Engineer: What surface of the target, an MGMT family protein, does this nanobody cover?

Analyst: A helical patch, with hydrophobic side chains at its centre and glutamates and loops around the rim. Everything here, structures and outcomes alike, is predicted and untested by experiment.

Engineer: The target is: MPLLVYQIKEGKIRRAKIEDYIEIVSAILQLIPEGRVSSYGSIAKALNVNPKLIGKIMKLNKHPIVYPCHRIIKSDGKIGGYSGPGGQKFKKMLLEFEGVKILKNDRVDLESFIDINDLCR

The starting nanobody is: QVQLVESGGGLVQAGGSLRLSCAASGSILSAYAMGWYRQAPGKQREVVATSFLSGSTHYADSVKGRFTISRDNDKNTVDLQMNNLKPEDTADYYCRALYVYSDGSFDSYWGQGTQVTVSS

Predicted complex (target, then binder):
Amino acid sequence: MPLLVYQIKEGKIRRAKIEDYIEIVSAILQLIPEGRVSSYGSIAKALNVNPKLIGKIMKLNKHPIVYPCHRIIKSDGKIGGYSGPGGQKFKKMLLEFEGVKILKNDRVDLESFIDINDLCR
Amino acid sequence: QVQLVESGGGLVQAGGSLRLSCAASGSILSAYAMGWYRQAPGKQREVVATSFLSGSTHYADSVKGRFTISRDNDKNTVDLQMNNLKPEDTADYYCRALYVYSDGSFDSYWGQGTQVTVSS
């Protein structure tokens, strides 16, 4: 079931648009503290959407320092890409400074992982 | 060109204290992040503590409560106060600085390292 939005002024329910998903994902990103990461799959599961939509939203992030999309990794534990300046190299460096352990093959140690569903409780 | 110079390493007895200092020169900009890494023989280099320009800090679990990072943005220095030292803290300690520029580019610099040896 797609995300539904209640329009208070109109008193109606509508399907969420990309802008609504951007707002929700941006809020979720701010819940992930320094030194922790989550995954595209975790966010997608929390919102009941395809992980590809989450990846698309990350590419639209115009304020990557404020909305820390570098803290989102692939479900297999690999760092993944970064659409902000500096690419994956910058993402990896920033995660290291934040205390995230990066193992061989650019995999993040599970010790750093947070499931978004645990934050939404 | 930024240069990082570490000082304060040495030999200390277990339970003792050391204060490491790192000074950055060659840029008028404040670093986005400055921190300390360490590498013991045969081990992977690991972050020990980081101080961000925002004022937030991060510590490795193994040093929480024993080490304190502090930063002086005016002097472009970062210090690591190490208390209650243990033999497992023995390592080469490296200062690292991350500069982020308005065009979105970045530079990262390492110091040459300072040796800390903790004897039992």

Numbering is sequential along each chain, with no antibody scheme. Before I order Leu98 to Phe with Ser108 to Thr, do they hurt binding?

Analyst: Yes, predicted binding suffers. Both sit in CDR3 against the target's Met93, and Leu98 also meets its Phe97. The variant has no reliable pose; a bulky ring may crowd the helix.

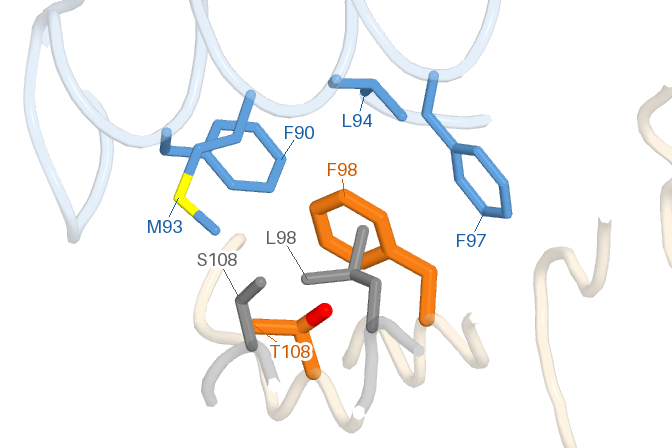
Leu98 to Phe and Ser108 to Thr near target Met93 and Phe97, with old side chains gray, new ones orange and target residues blue. Throughout, dashed lines are the polar contacts of just the one model drawn; the text goes by what most predictions agree on, which may be fewer bonds.

Engineer: Would Leu98 to Asn with Gly104 to Asn hurt how it sticks?

Analyst: Yes, they're predicted to hurt, leaving the placement uncertain. A polar amide probably suits Leu98's greasy surroundings poorly, though Gly104, which grazes the target's Pro85 from CDR3, could also matter.

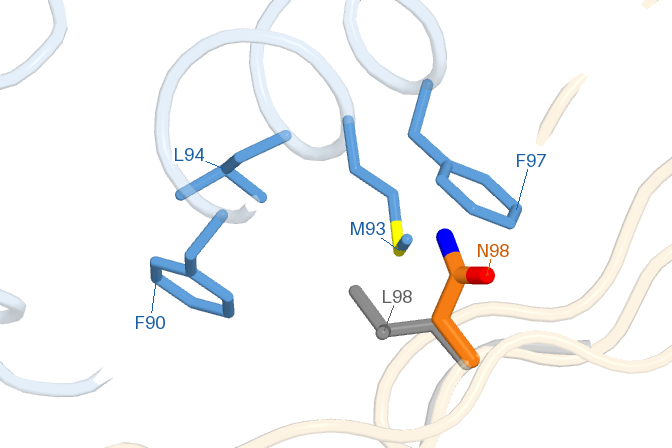
Leu98 to Asn, overlaid on the earlier pose, near target Met93 and Phe97.

Engineer: Describe the affinity change from Tyr32 to Leu, Gly35 to Ile and His58 to Tyr.

Analyst: Predicted affinity falls. The first two, in CDR1, hardly reach the target, while His58 in CDR2 hydrogen-bonds to the backbone of its Glu98. With no dependable pose, the cause stays open.

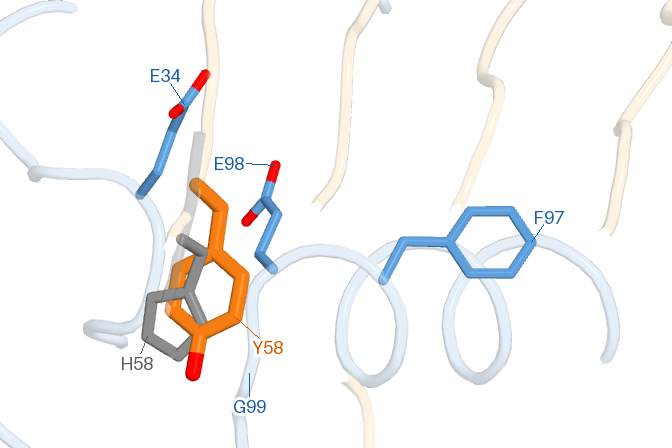
His58 to Tyr near target Glu34, Glu98 and Gly99.

Engineer: Before I order Phe106 to Asp, does it hurt?

Analyst: Yes, modelled binding suffers and the pose becomes uncertain. This CDR3 ring lies against the target's Gly86, Lys89, Phe90 and Met93. Burying a charge on that largely nonpolar surface is probably costly.

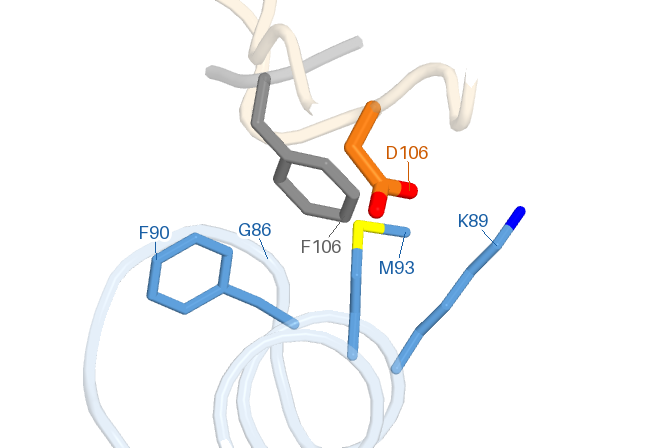
Phe106 to Asp, overlaid on the earlier pose, near target Lys89, Phe90 and Met93.

Engineer: Would Ser56 to Thr hurt?

Analyst: No, likely no real effect. This CDR2 position trades a hydrogen bond with the target's Glu34 for packing against it, so that bond seems dispensable. Ser56 stays.

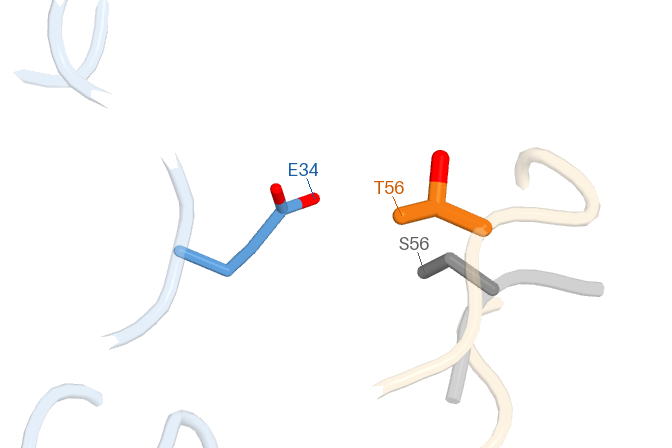
Ser56 to Thr beside target Glu34.

Engineer: What does Ala97 to Asn do to affinity?

Analyst: Predicted affinity holds steady. Either side chain at this CDR3 position only brushes the target's Phe97. The starting design remains the current lead.

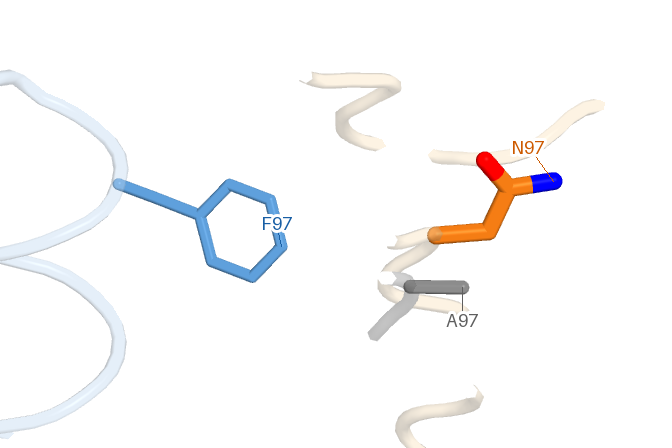
Ala97 to Asn beside target Phe97.

Engineer: Before Phe52 to Asp with Leu98 to Val goes on the order sheet, is binding hurt?

Analyst: Yes, predicted binding suffers, with no trustworthy pose. Phe52 in CDR2 rests on the target's Glu34, Phe97 and Glu98, whose carboxylates could repel aspartate. The shorter valine may also lose reach to the helix.

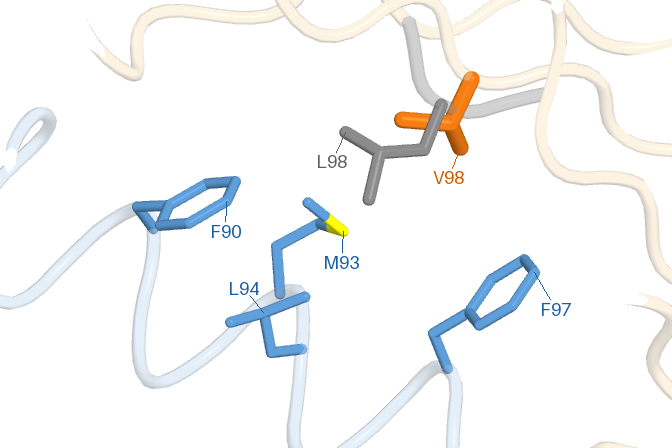
Leu98 to Val near target Met93 and Phe97.

Engineer: Would Phe52 to Leu with Phe106 to Pro hurt?

Analyst: No, they should help greatly, and this becomes the current lead. Leu52 keeps the ring's partners. Pro106 meets the target's Pro85, Gly86 and Phe90, giving up Lys89 and Met93, while binder framework Tyr37 gains a hydrogen bond to target Glu96. Proline may stiffen CDR3 while staying nonpolar, but this step can't separate the mutations.

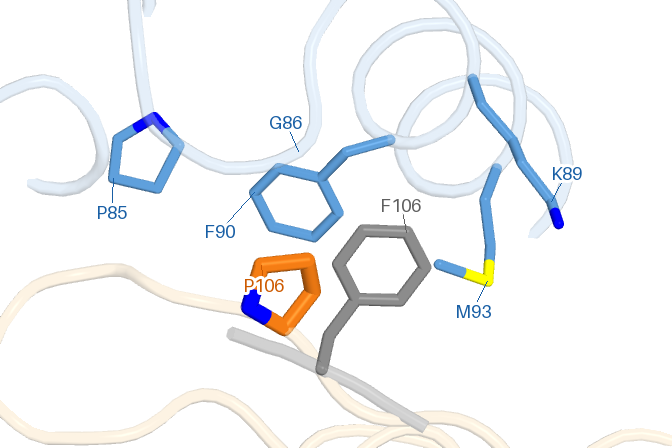
Phe106 to Pro near target Pro85, Gly86 and Phe90.

Engineer: Describe the effect of Leu52 to Tyr, Ser56 to Val and His58 to Asn.

Analyst: Predicted affinity rises, and all three CDR2 mutations join the current lead. The pose shifts. Tyr52 lies on the target's Ile65 and Phe97 and hydrogen-bonds to its Glu98. Val56 leaves the target's Glu34 for hydrophobic Ile65 and Val66, and Asn58 bonds to Glu34 instead of the Glu98 backbone.

Binder Tyr32 gains target Pro85 and Phe90. Binder Tyr37 switches its bond to the target's Phe97 backbone, which binder Thr50 releases. No single mutation can take the credit.

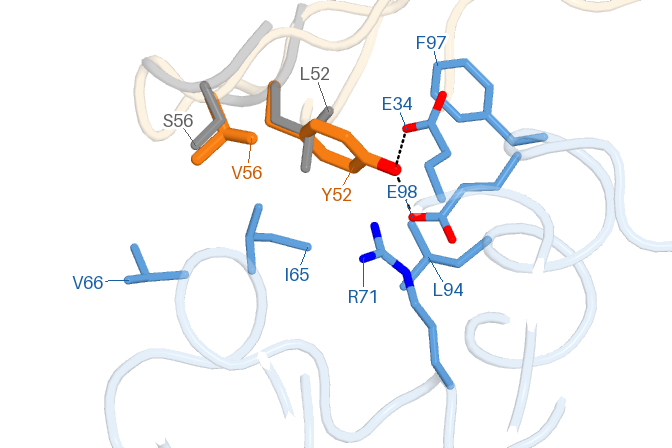
Leu52 to Tyr and Ser56 to Val near target Ile65, Val66 and Glu98, with the old binder overlaid on the new pose.

Engineer: Before I order Tyr32 to His, Arg96 to Trp and Leu98 to Arg, do they hurt?

Analyst: Yes, predicted binding suffers badly, and no pose is credible. Tyr32 covers the target's Ile65, Pro85, Phe90 and Leu94; Arg96, in CDR3, leans on its Phe97; Leu98 meets its Phe90, Leu94 and Phe97. Adding polarity and charge to this hydrophobic centre is a plausible cause.

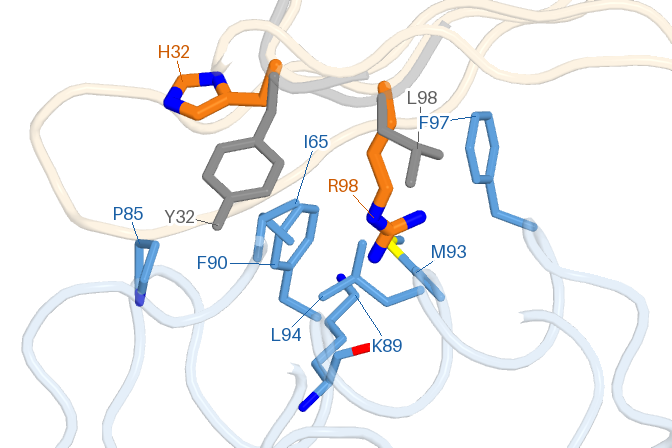
Tyr32 to His and Leu98 to Arg, overlaid on the earlier pose, near target Phe90, Leu94 and Phe97.

Engineer: Would Thr50 to Ile, Tyr52 to Phe and Asn58 to Thr hurt?

Analyst: Yes, they're predicted to hurt badly. In CDR2, Thr50 and Asn58 hydrogen-bond to the target's Glu34, and Tyr52 to its Glu98. The replacements still touch the target but make none of those bonds, probably leaving the glutamates short of partners.

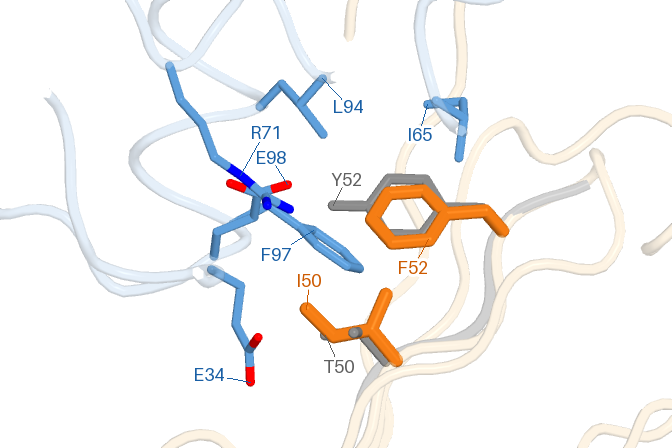
Tyr52 to Phe and Thr50 to Ile near target Glu34, Ile65 and Glu98.

Engineer: How does affinity respond to Thr50 to Met, Tyr52 to Ser and Val100 to Ile?

Analyst: Predicted affinity falls sharply, with no reliable pose. Methionine lacks the hydroxyl for the target's Glu34, and serine lacks the ring covering its Ile65 and Phe97. Enlarging Val100, in CDR3 against target Pro85 and Phe90, might also contribute.

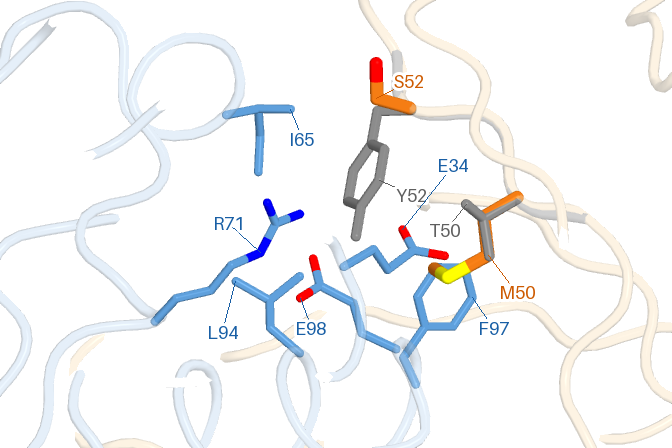
Tyr52 to Ser and Thr50 to Met, overlaid on the earlier pose, near target Glu34, Phe97 and Glu98.

Engineer: Before I order Val56 to Tyr, Arg96 to Met and Pro106 to Trp, is binding hurt?

Analyst: Yes, modelled binding suffers heavily. Tyr56 meets the target's Pro33 and Glu34 instead of Ile65 and Val66. Met96 retains target Phe97, and Trp106 keeps Lys89, Phe90 and Met93 but loses Gly86. The pose shifts, and binder Tyr32 leaves target Pro85 and Phe90 despite gaining hydrogen bonds elsewhere. The larger rings may displace useful packing.

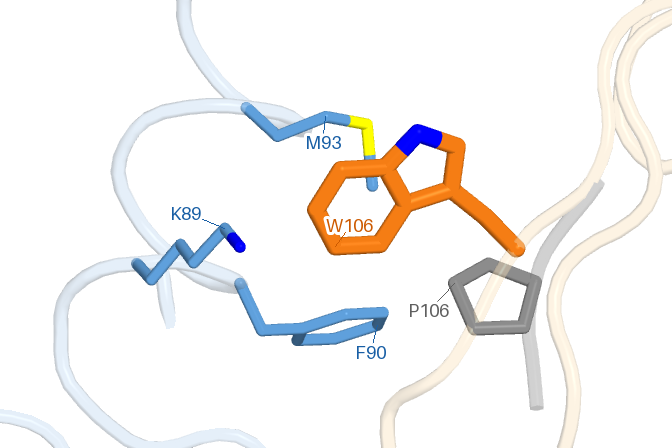
Pro106 to Trp near target Lys89, Phe90 and Met93, with the old binder overlaid on the new pose.

Engineer: Would Arg96 to Pro, Leu98 to Tyr and Pro106 to Leu hurt?

Analyst: Yes, they're expected to hurt severely, leaving the placement unresolved. All three positions face the target's Phe90 to Phe97 stretch. Moving the proline could reshape CDR3, and tyrosine may not fit leucine's space.

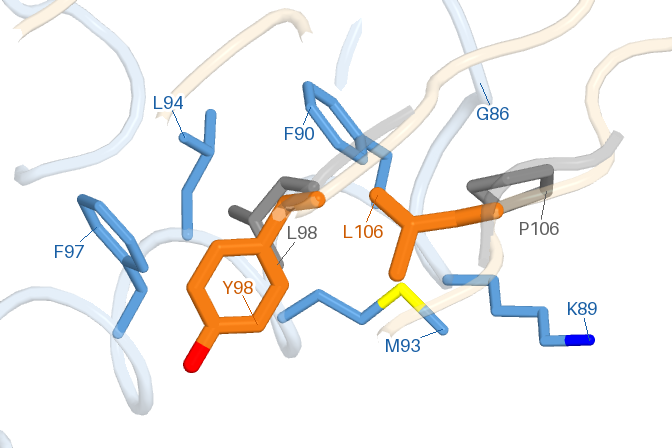
Pro106 to Leu and Leu98 to Tyr, overlaid on the earlier pose, near target Phe90, Met93 and Phe97.

Engineer: Describe the change from Arg96 to Tyr with Leu98 to Val.

Analyst: Predicted affinity drops steeply, without a dependable pose. Both original residues touch the target's Phe97. Every variant replacing Leu98 fares worse, suggesting a close fit, though each carries other mutations.

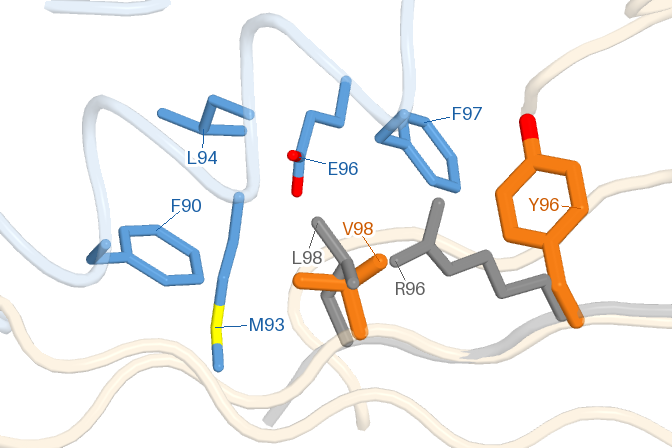
Leu98 to Val and Arg96 to Tyr, overlaid on the earlier pose, near target Leu94, Glu96 and Phe97.

Engineer: Before I order Ser54 to Val, does it hurt?

Analyst: No, it's predicted to help, and it joins the current lead. This CDR2 position touches the target's Ile65 before and after; valine probably offers that hydrophobic side chain a better partner than a hydroxyl does.

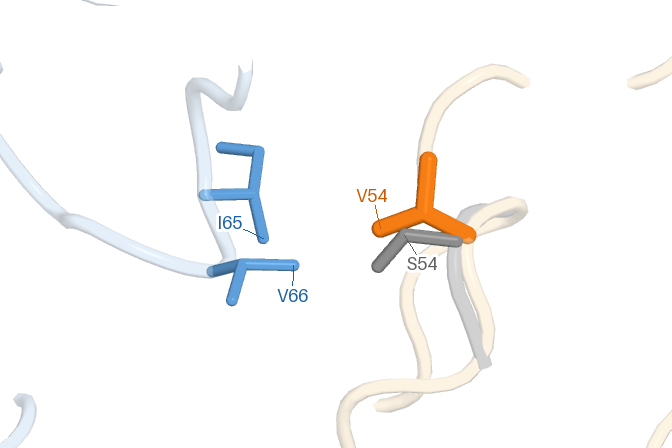
Ser54 to Val beside target Ile65 and Val66.

Engineer: Which design comes out best?

Analyst: That one, carrying Tyr52, Val54, Val56, Asn58 and Pro106. Its predicted binding is far better than the start's, and its modelled interface is confident.

Its sequence is: QVQLVESGGGLVQAGGSLRLSCAASGSILSAYAMGWYRQAPGKQREVVATSYLVGVTNYADSVKGRFTISRDNDKNTVDLQMNNLKPEDTADYYCRALYVYSDGSPDSYWGQGTQVTVSS

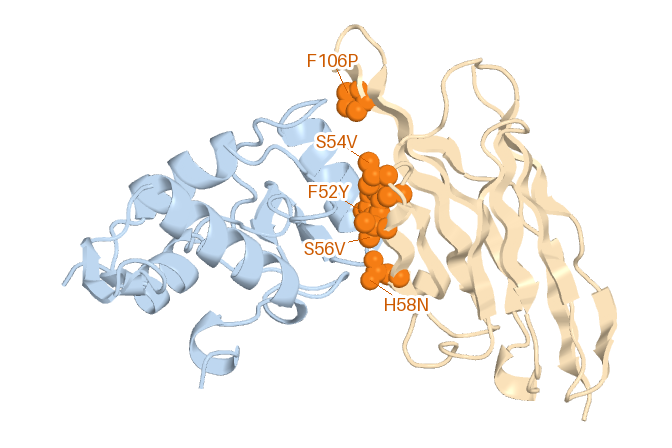
The final complex, with the target pale blue, the binder pale orange and side chains that differ from the start as orange spheres.

Engineer: So what does this target want from a binder?

Analyst: The predictions favor close nonpolar cover for the target's Phe90, Met93, Leu94 and Phe97, supplied by binder Tyr32, Leu98, Val100 and a compact Pro106, with Ala33, Tyr37 and Arg96 also against Phe97. At the target's Ile65 and Val66, they favor small hydrophobes, binder Val54 and Val56. Its glutamates suit neutral hydrogen-bond donors: binder Thr50 and Asn58 for Glu34, and Tyr52 for Glu98.

They disfavor aspartate at binder position 106 and, with less certainty because the mutations come grouped, replacing Leu98 or Arg96, putting large rings at 56 and 106, or stripping CDR2 of its hydrogen bonds.